The target is the addiction module toxin RelE from Collinsella.

Target sequence: MACEVLLSDTARHQRDAIILFLTEDARATQRASAFIDELDEVIARLAAYPEFYPLARDEKLARNGYRKANVAGYIVLHRHVDNRVYITNIFHERQDYARLV

Starting nanobody, numbered sequentially along the chain: QVQLVESGGGLVQAGGSLRLSCAASGRTSSIRYVGWFRQAPGKEREFVAVVEWGDGYTDYAHSVKGRFTISRDNAKNTVYLQMNSLKPEDTAVYYCAVPLAGSRSPGLLYWGQGTQVTVSS

Backbone model:
């Protein structure tokens, strides 16, 4: 019943870079902890309800099935395909991420 | 803690309309999404619609697109589900839900108590 949730290599690198930035460069340990916890919650939610989050606003991304979840000021892009959810990217909410996908 | 109360359910003929309300109270400042789900007898809860609280952006399950509209009234901390062109297969208990850190429910959602919608043929 629960859907498998997988992070791409790109998403794993982006997650790790965000954590490093928050702890090292921004000295925002509490924001880093919140990001980790909220990402874990999104993963658990997607496992139970893979289409809970709305399709991305960008029409090209939406046509290709990309959905977005907001996590502590970051956008978790994901797709629900073949009873799995693939988290493909994690971007800062102010990035022009539609051009980067 | 947050509290969710659904209302507006009832008995309606096929082709009819109902408007459901989900009133949120308590610690509502962290609400970022509100979803509607439904559960028919003997079935699992299924997603119906979602609204993003800040931007008002919405999405729907395929089975209800074009018939149901989710909306919000931030001043009243209330989300609505306008259900038009109702079919007998829409018969279910309708629940609103919010993401909640620390919830022990599946998907880490906090649920209201539900409101019954019955659509007769």
């Amino acid at each position: 019943m629960a859907c498998e949730v997988l992070l791409s290599d790109t998403a794993r690198h982006q997650r790790d870079a965000i954590i490093l930035f928050l702890t090292e460069d921004a000295r925002a340990t509490q924001r880093a902890s919140a990001f980790i916890d909220e990402l874990d919650e999104v993963i658990a939610r997607l496992a139970a309800y893979p289409e809970f989050y709305p399709l991305a606003r960008d029409e090209k991304l939406a046509r290709n099935g990309y959905r977005k979840a907001n996590v502590a000021g970051y956008i978790v892009l994901h797709r629900h395909v073949d009873n799995r959810v693939y988290i493909t990217n994690i971007f800062h909410e102010r990035q022009d991420y539609a051009r980067l996908v | 803690q947050v509290q969710l109360v659904e209302s507006g359910g009832g008995l309606v003929q096929a082709g009819g309309s109902l408007r459901l309300s989900c009133a949120a109270s308590g610690r509502t400042s962290s609400i970022r999404y509100v979803g509607w789900f439904r559960q028919a007898p003997g079935k699992e809860r299924e997603f119906v619609a979602v609204v993003e609280w800040g931007d008002g952006y919405t999405d729907y399950a395929h089975s209800v697109k074009g018939r149901f509209t989710i909306s919000r009234d931030n001043a009243k901390n209330t989300v609505y589900l306008q259900m038009n062109s109702l079919k007998p297969e829409d018969t279910a208990v309708y629940y609103c839900a919010v993401p909640l850190a620390g919830s022990r429910s599946p998907g880490l959602l906090y649920w209201g108590q539900g409101t019954q919608v019955t659509v007769s043929s």

All structures and effects on binding described here come from computational prediction, and none is a measurement.

## Step 1: E52W

E52W, in CDR2, is expected to reduce affinity sharply. In the starting design, the binder's Glu52 forms salt bridges with Arg57 and Lys68 of the target. With tryptophan, the complex can no longer be modelled reliably. A bulky, uncharged ring is probably a poor substitute for a carboxylate beside these basic side chains. The starting design remains the current lead.

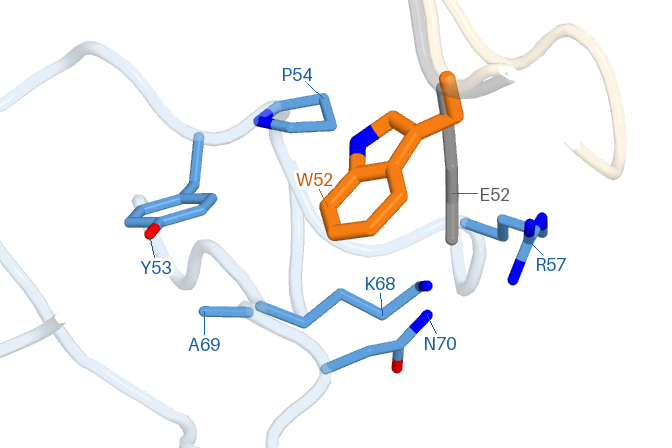
E52W laid onto the earlier pose near target Arg57, Lys68 and Asn70, with the old side chain in gray, the new one in orange and target residues in blue. The close-ups each come from a single predicted structure, whose polar contacts are dashed; a bond that most other predictions lack is treated as absent in the text.

## Step 2: Y57D+P99E

Y57D+P99E, spanning CDR2 and CDR3, is predicted to be very harmful. The binder's Asp57 keeps Tyr57's contacts with target Pro54 and Arg57 and adds salt bridges to target Arg57 and Lys68, but it loses the hydrogen bond to the target's Leu55 backbone. The binder's Asp59 loses its bond to that backbone too. Glu99 gives up proline's contact with target Phe52, while gaining a salt bridge to target Arg45 and a hydrogen bond to target Tyr53.

Added charge pairs evidently do not guarantee a better design. This step alone cannot assign the loss to either mutation, and the pair is dropped.

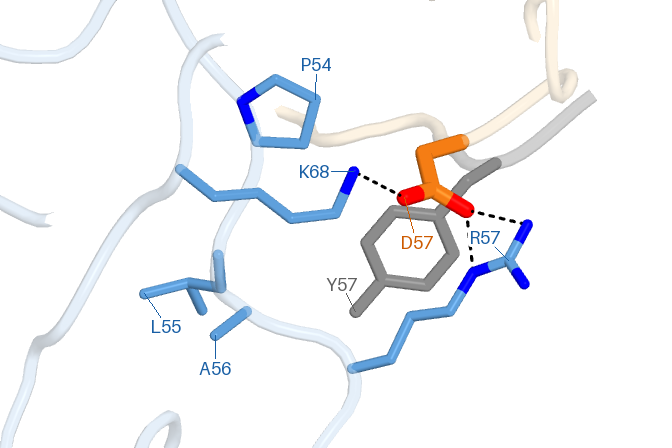
Y57D beside target Pro54, Leu55, Arg57 and Lys68.

## Step 3: Y57N

On its own, Y57N is expected to enhance affinity. Like the tyrosine, the binder's Asn57 lies against target Pro54 and Arg57 and hydrogen-bonds to the Leu55 backbone. Nearby, the binder's Asp55 gains a backbone hydrogen bond to target Arg57 and a salt bridge to target Lys68. A smaller, neutral side chain may let CDR2 settle closer while preserving the backbone bond. This variant becomes the current lead.

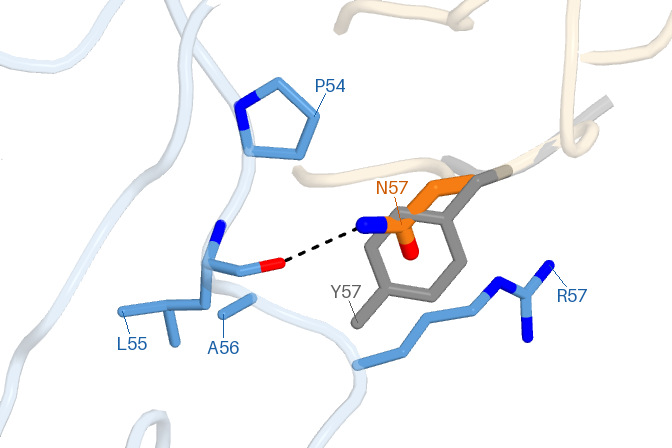
Y57N next to the target segment from Pro54 to Arg57.

## Step 4: G54S+L109F

The combination G54S+L109F is predicted to be helpful. Position 54 in CDR2 has no steady target contact as either glycine or serine. In CDR3, Leu109 rests on target Tyr49 and Phe52, and Phe109 reaches these and Arg45 as well. The binder's Arg32 and Tyr33 gain hydrogen bonds to target Asn70 and the Lys68 backbone, respectively, while its Asp55 loses the salt bridge to Lys68 and its Trp111 leaves target Tyr49.

An aromatic ring plausibly suits this aromatic patch, but neither mutation is tested alone. Both are carried forward.

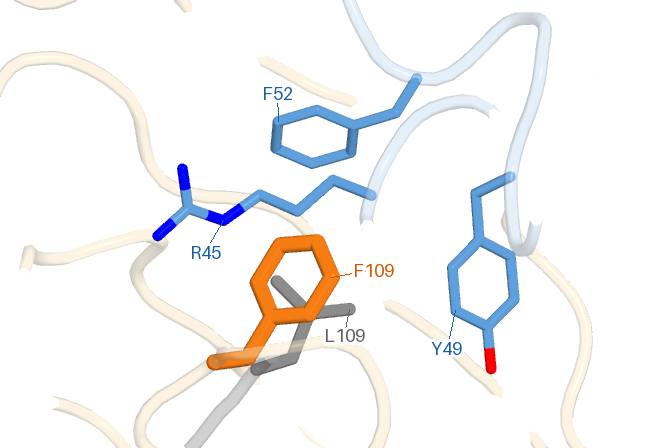
L109F among target Arg45, Tyr49 and Phe52.

## Step 5: G107D

G107D, in CDR3, is predicted to be harmless but brings no gain. The binder's Gly107 only grazes target Arg45, and the aspartate finds no stable partner. Binder Arg32 loses its hydrogen bond to target Asn70 and binder Leu108 loses contact with target Glu41, apparently at little cost. The current lead keeps its glycine.

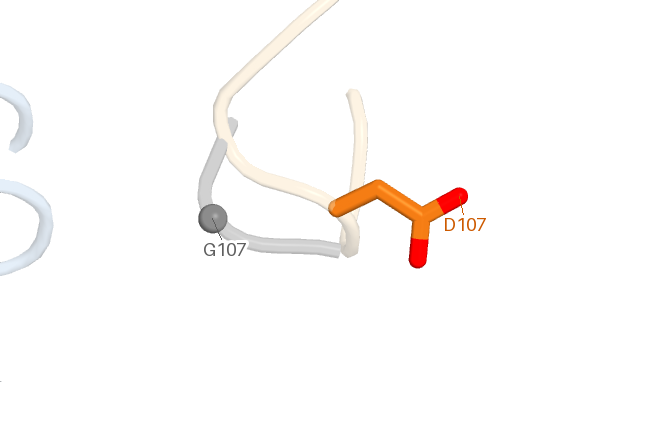
G107D, with the old binder laid onto the new pose and no target residue close enough to draw.

## Step 6: L108W

A large drop in affinity is expected from L108W. The binder's Leu108, in CDR3, sits against Glu41 and Arg45 on a target helix, and its backbone hydrogen-bonds to Arg45. The tryptophan variant yields no dependable binding pose, which suggests that the indole is too large for the space along this helix. Leucine is retained.

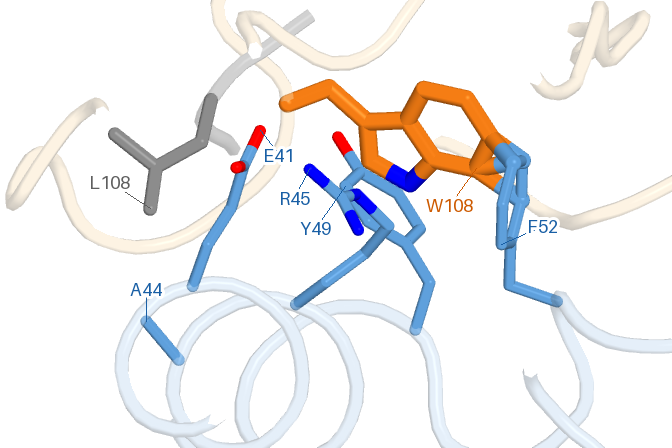
L108W near target Glu41, Ala44, Arg45, Tyr49 and Phe52.

## Step 7: Y33R

Y33R, in CDR1, is predicted to be severely harmful. The binder's Tyr33 nestles against target Phe52, Tyr53 and Pro54 and hydrogen-bonds to the backbone of target Lys68 and Asn70. With arginine, the placement of the binder becomes uncertain. The likely causes are the loss of a ring that fits this largely hydrophobic loop and the arrival of a positive charge near Lys68. The mutation is discarded.

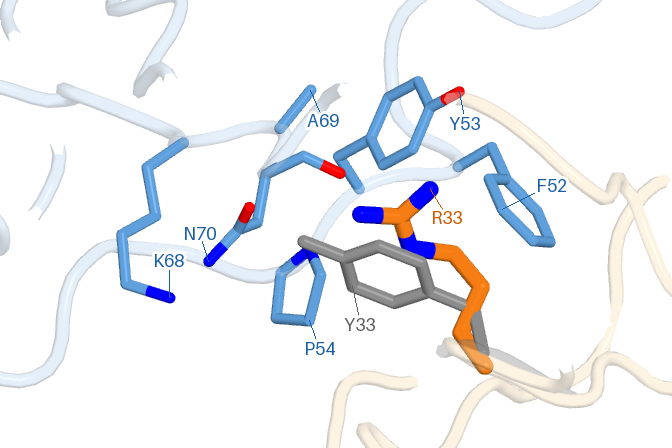
Y33R laid onto the earlier pose, with target Phe52, Tyr53, Pro54, Lys68 and Asn70.

## Step 8: N57K

With N57K, affinity is expected to fall steeply. The binder's Asn57 bonds to the target's Leu55 backbone and touches target Arg57, whereas lysine holds no lasting contact. The pose shifts, and binder Arg32 and Tyr33 lose their hydrogen bonds to target Asn70 and the Lys68 backbone. Repulsion from the target's Arg57 and loss of the Leu55 bond may both contribute. Asn57 stays in the current lead.

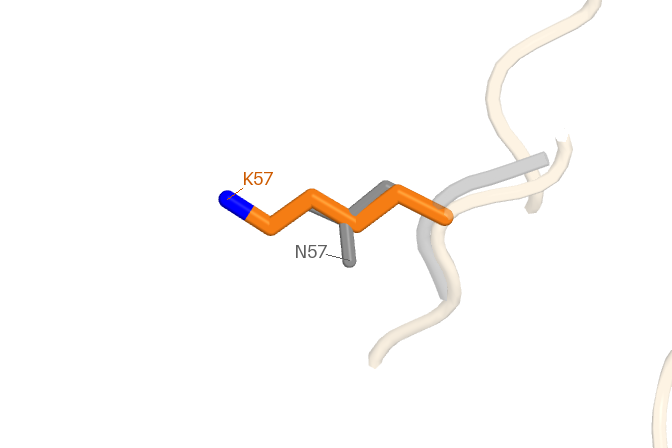
N57K, shown with the old binder laid onto the new pose, where no target residue lies near enough to appear.

## Step 9: G35Q

G35Q, in CDR1, is predicted to be highly harmful. The binder's Gly35 makes only glancing contact with target Phe52, yet glutamine leaves no credible model of the complex. The glycine probably matters for the room it leaves, since a long side chain here could crowd Phe52 or the binder residues around it. Glycine is kept.

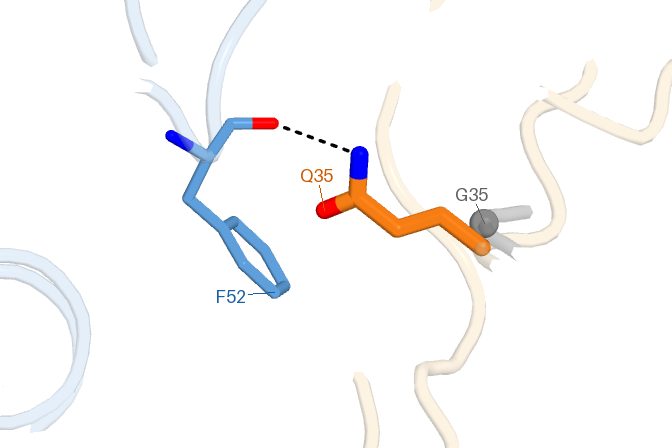
G35Q facing target Phe52.

## Step 10: G102N

No appreciable change in affinity is expected from G102N. Glycine and asparagine at this CDR3 position both just brush target Glu41, and the binder's Leu108 loses its contact with that residue. Unlike Gly35, this glycine seems to have space for a side chain, although the amide gains nothing from it. The current lead is unchanged.

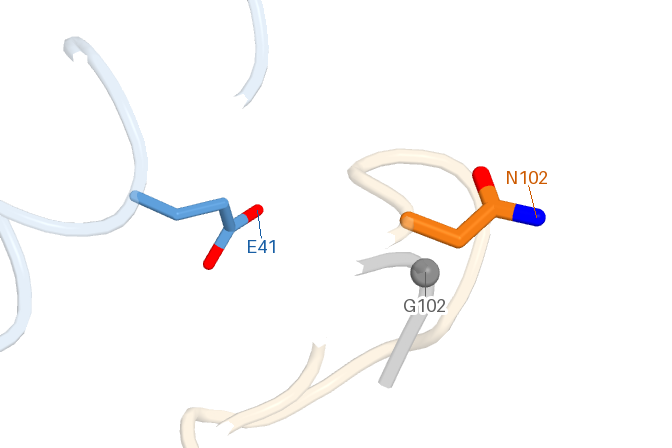
G102N near target Glu41.

## Step 11: P99E

Made alone, P99E is predicted to be helpful. The binder's Pro99 contacts target Arg45 and Phe52. Glu99 instead lies along Arg45 and Tyr53, forming a salt bridge with the former and a hydrogen bond with the latter, so its carboxylate is well matched to its neighbors. The binder's Arg32 switches from target Asn70 to a salt bridge with target Glu38. Binder Tyr33 and Glu52 gain hydrogen bonds to Asn70, while Tyr33 releases the target's Lys68 backbone.

This variant becomes the current lead. It also points to Y57D as the likelier liability in step 2, although the surrounding sequence differs.

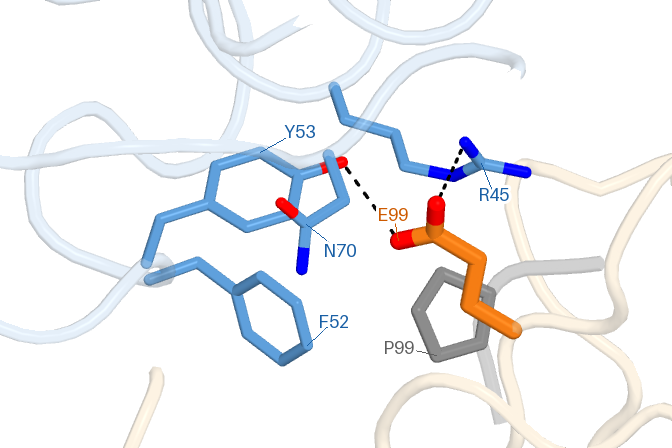
P99E with target Arg45, Phe52, Tyr53 and Asn70.

## Step 12: D59R

D59R, in CDR2, is expected to reduce affinity greatly. The binder's Asp59 touches target Pro54, hydrogen-bonds to the Leu55 backbone and forms a salt bridge with target Arg67. No trustworthy pose emerges for the arginine variant. Reversing the charge presumably turns attraction to Arg67 into repulsion and sacrifices the backbone bond as well. Aspartate is retained.

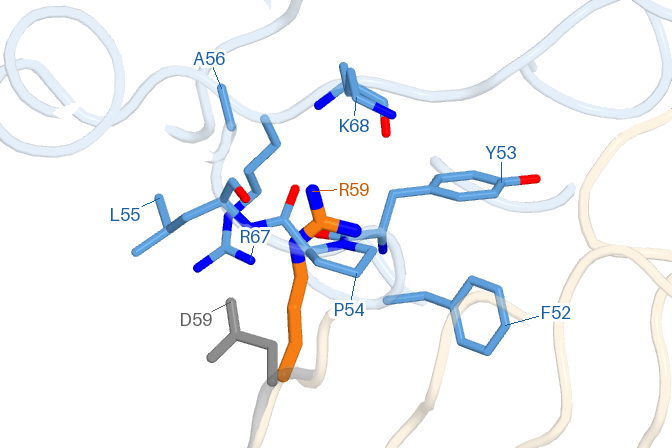
D59R laid onto the earlier pose beside target Pro54, Leu55 and Arg67.

## Step 13: S54L+E99P

Together, S54L+E99P is predicted to be harmful. The binder's Leu54, like the serine, makes no consistent target contact. Restoring Pro99 recovers contact with target Phe52 but removes the salt bridge to Arg45 and the hydrogen bond to Tyr53. The rearrangement of binder Arg32, Tyr33 and Glu52 seen in step 11 is also largely undone. Losing the glutamate is therefore the likely explanation, though an effect of Leu54 cannot be excluded. Neither mutation is kept.

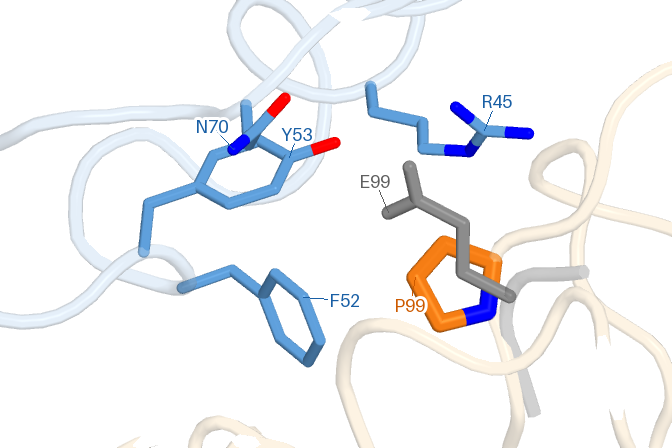
E99P among target Arg45, Phe52, Tyr53 and Asn70.

## Step 14: F109I

F109I is expected to cause a major reduction in affinity. The binder's Phe109 spans target Arg45, Tyr49 and Phe52, but isoleucine reaches only Arg45. Binder Tyr33 and Glu52 also lose their hydrogen bonds to target Asn70, and binder Arg104 loses a salt bridge to target Glu41. Since the earlier leucine did reach both aromatic residues, shape appears to matter alongside hydrophobicity, and isoleucine's branch near the backbone may fit poorly. Phe109 remains.

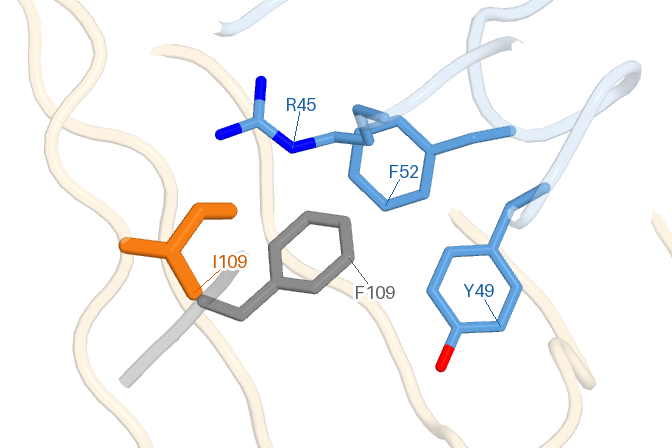
F109I against target Arg45, Tyr49 and Phe52.

## Step 15: F109N

F109N is predicted to be strongly harmful. The binder's Asn109 keeps none of phenylalanine's contacts with target Arg45, Tyr49 and Phe52. The neighboring Leu108 loses its contact with target Ala44 and its backbone bond to Arg45, and binder Arg104 parts from target Glu41. A short, polar side chain seems unable to cover the aromatic patch or hold this part of CDR3 in place. The current lead stands.

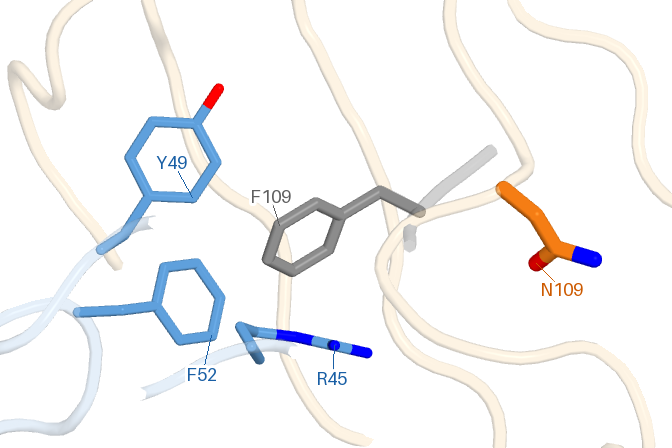
F109N at the target patch formed by Arg45, Tyr49 and Phe52.

## Step 16: T58V

The CDR2 mutation T58V is predicted to be harmless, with no benefit. Threonine and valine are similar in shape, and each makes only marginal contact with target Pro54. The binder's Tyr33 loses a hydrogen bond to target Asn70 without evident penalty. The threonine hydroxyl appears to matter little here, and the mutation is not adopted.

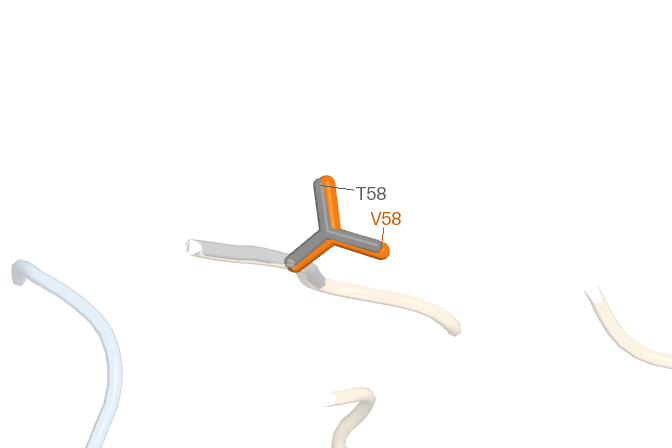
T58V, with no target residue within drawing range.

## Step 17: E99W

Affinity is expected to be much lower with E99W. The mutation removes the binder's salt bridge to target Arg45 and its hydrogen bond to target Tyr53, and the complex has no convincing pose. Proline lacks those bonds too but still supports a defined interface, so tryptophan's bulk is probably an additional problem. Glu99 is kept.

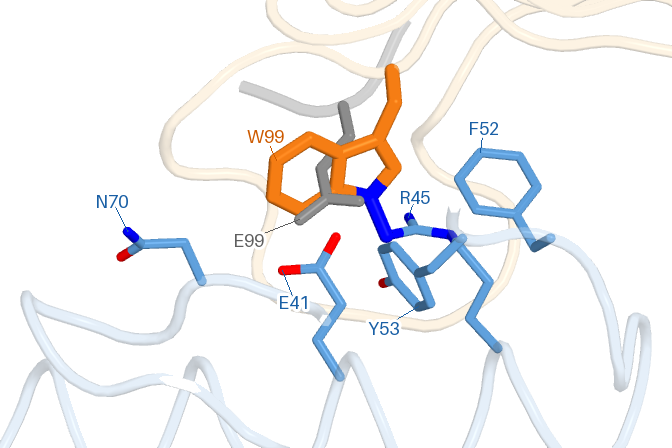
E99W near target Glu41, Arg45, Phe52, Tyr53 and Asn70.

## Final design and target preferences

The best design is the lead from step 11, which carries G54S+Y57N+P99E+L109F. Its interface is modelled with confidence, and it is predicted to bind far better than the starting nanobody.

Final sequence: QVQLVESGGGLVQAGGSLRLSCAASGRTSSIRYVGWFRQAPGKEREFVAVVEWSDGNTDYAHSVKGRFTISRDNAKNTVYLQMNSLKPEDTAVYYCAVELAGSRSPGLFYWGQGTQVTVSS

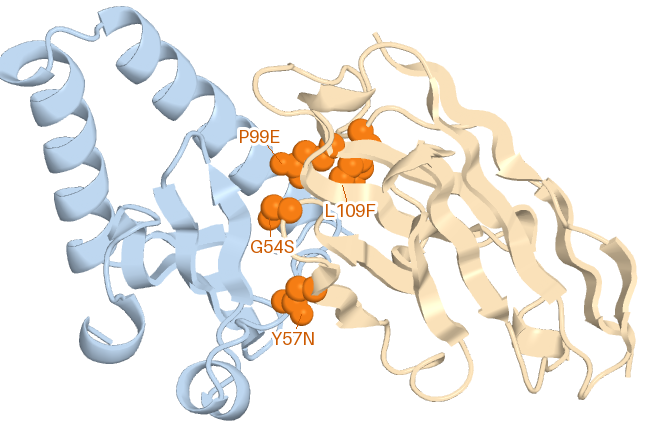
The final complex, with the target in pale blue, the binder in pale orange and side chains that differ from the start as orange spheres.

The predictions favor a closely fitted hydrophobic center around the target's Tyr49, Phe52, Tyr53 and Pro54. The binder covers it with Tyr33 and Phe109, supported by Phe37, Phe47 and Val50, which were not varied. Binder position 109 appears to need a hydrophobic side chain that reaches both Tyr49 and Phe52, while leucine suits position 108 and glycine leaves room at 35.

Around this center, the predictions favor acidic binder residues opposite basic target residues: Glu52 with Lys68, Asp59 with Arg67, and Glu99 with Arg45. At binder position 57, they favor a small, neutral asparagine that preserves the hydrogen bond to the target's Leu55 backbone. Binder positions 58, 102 and 107 tolerate the substitutions tried but gain nothing from them.

The changes predicted to weaken binding are tryptophan at binder positions 52, 99 or 108, positive charge at 33, 57 or 59, glutamine at 35, and isoleucine or asparagine at 109. Aspartate at 57 is also suspect, because its extra salt bridges come with a loss of hydrogen bonding to the target backbone.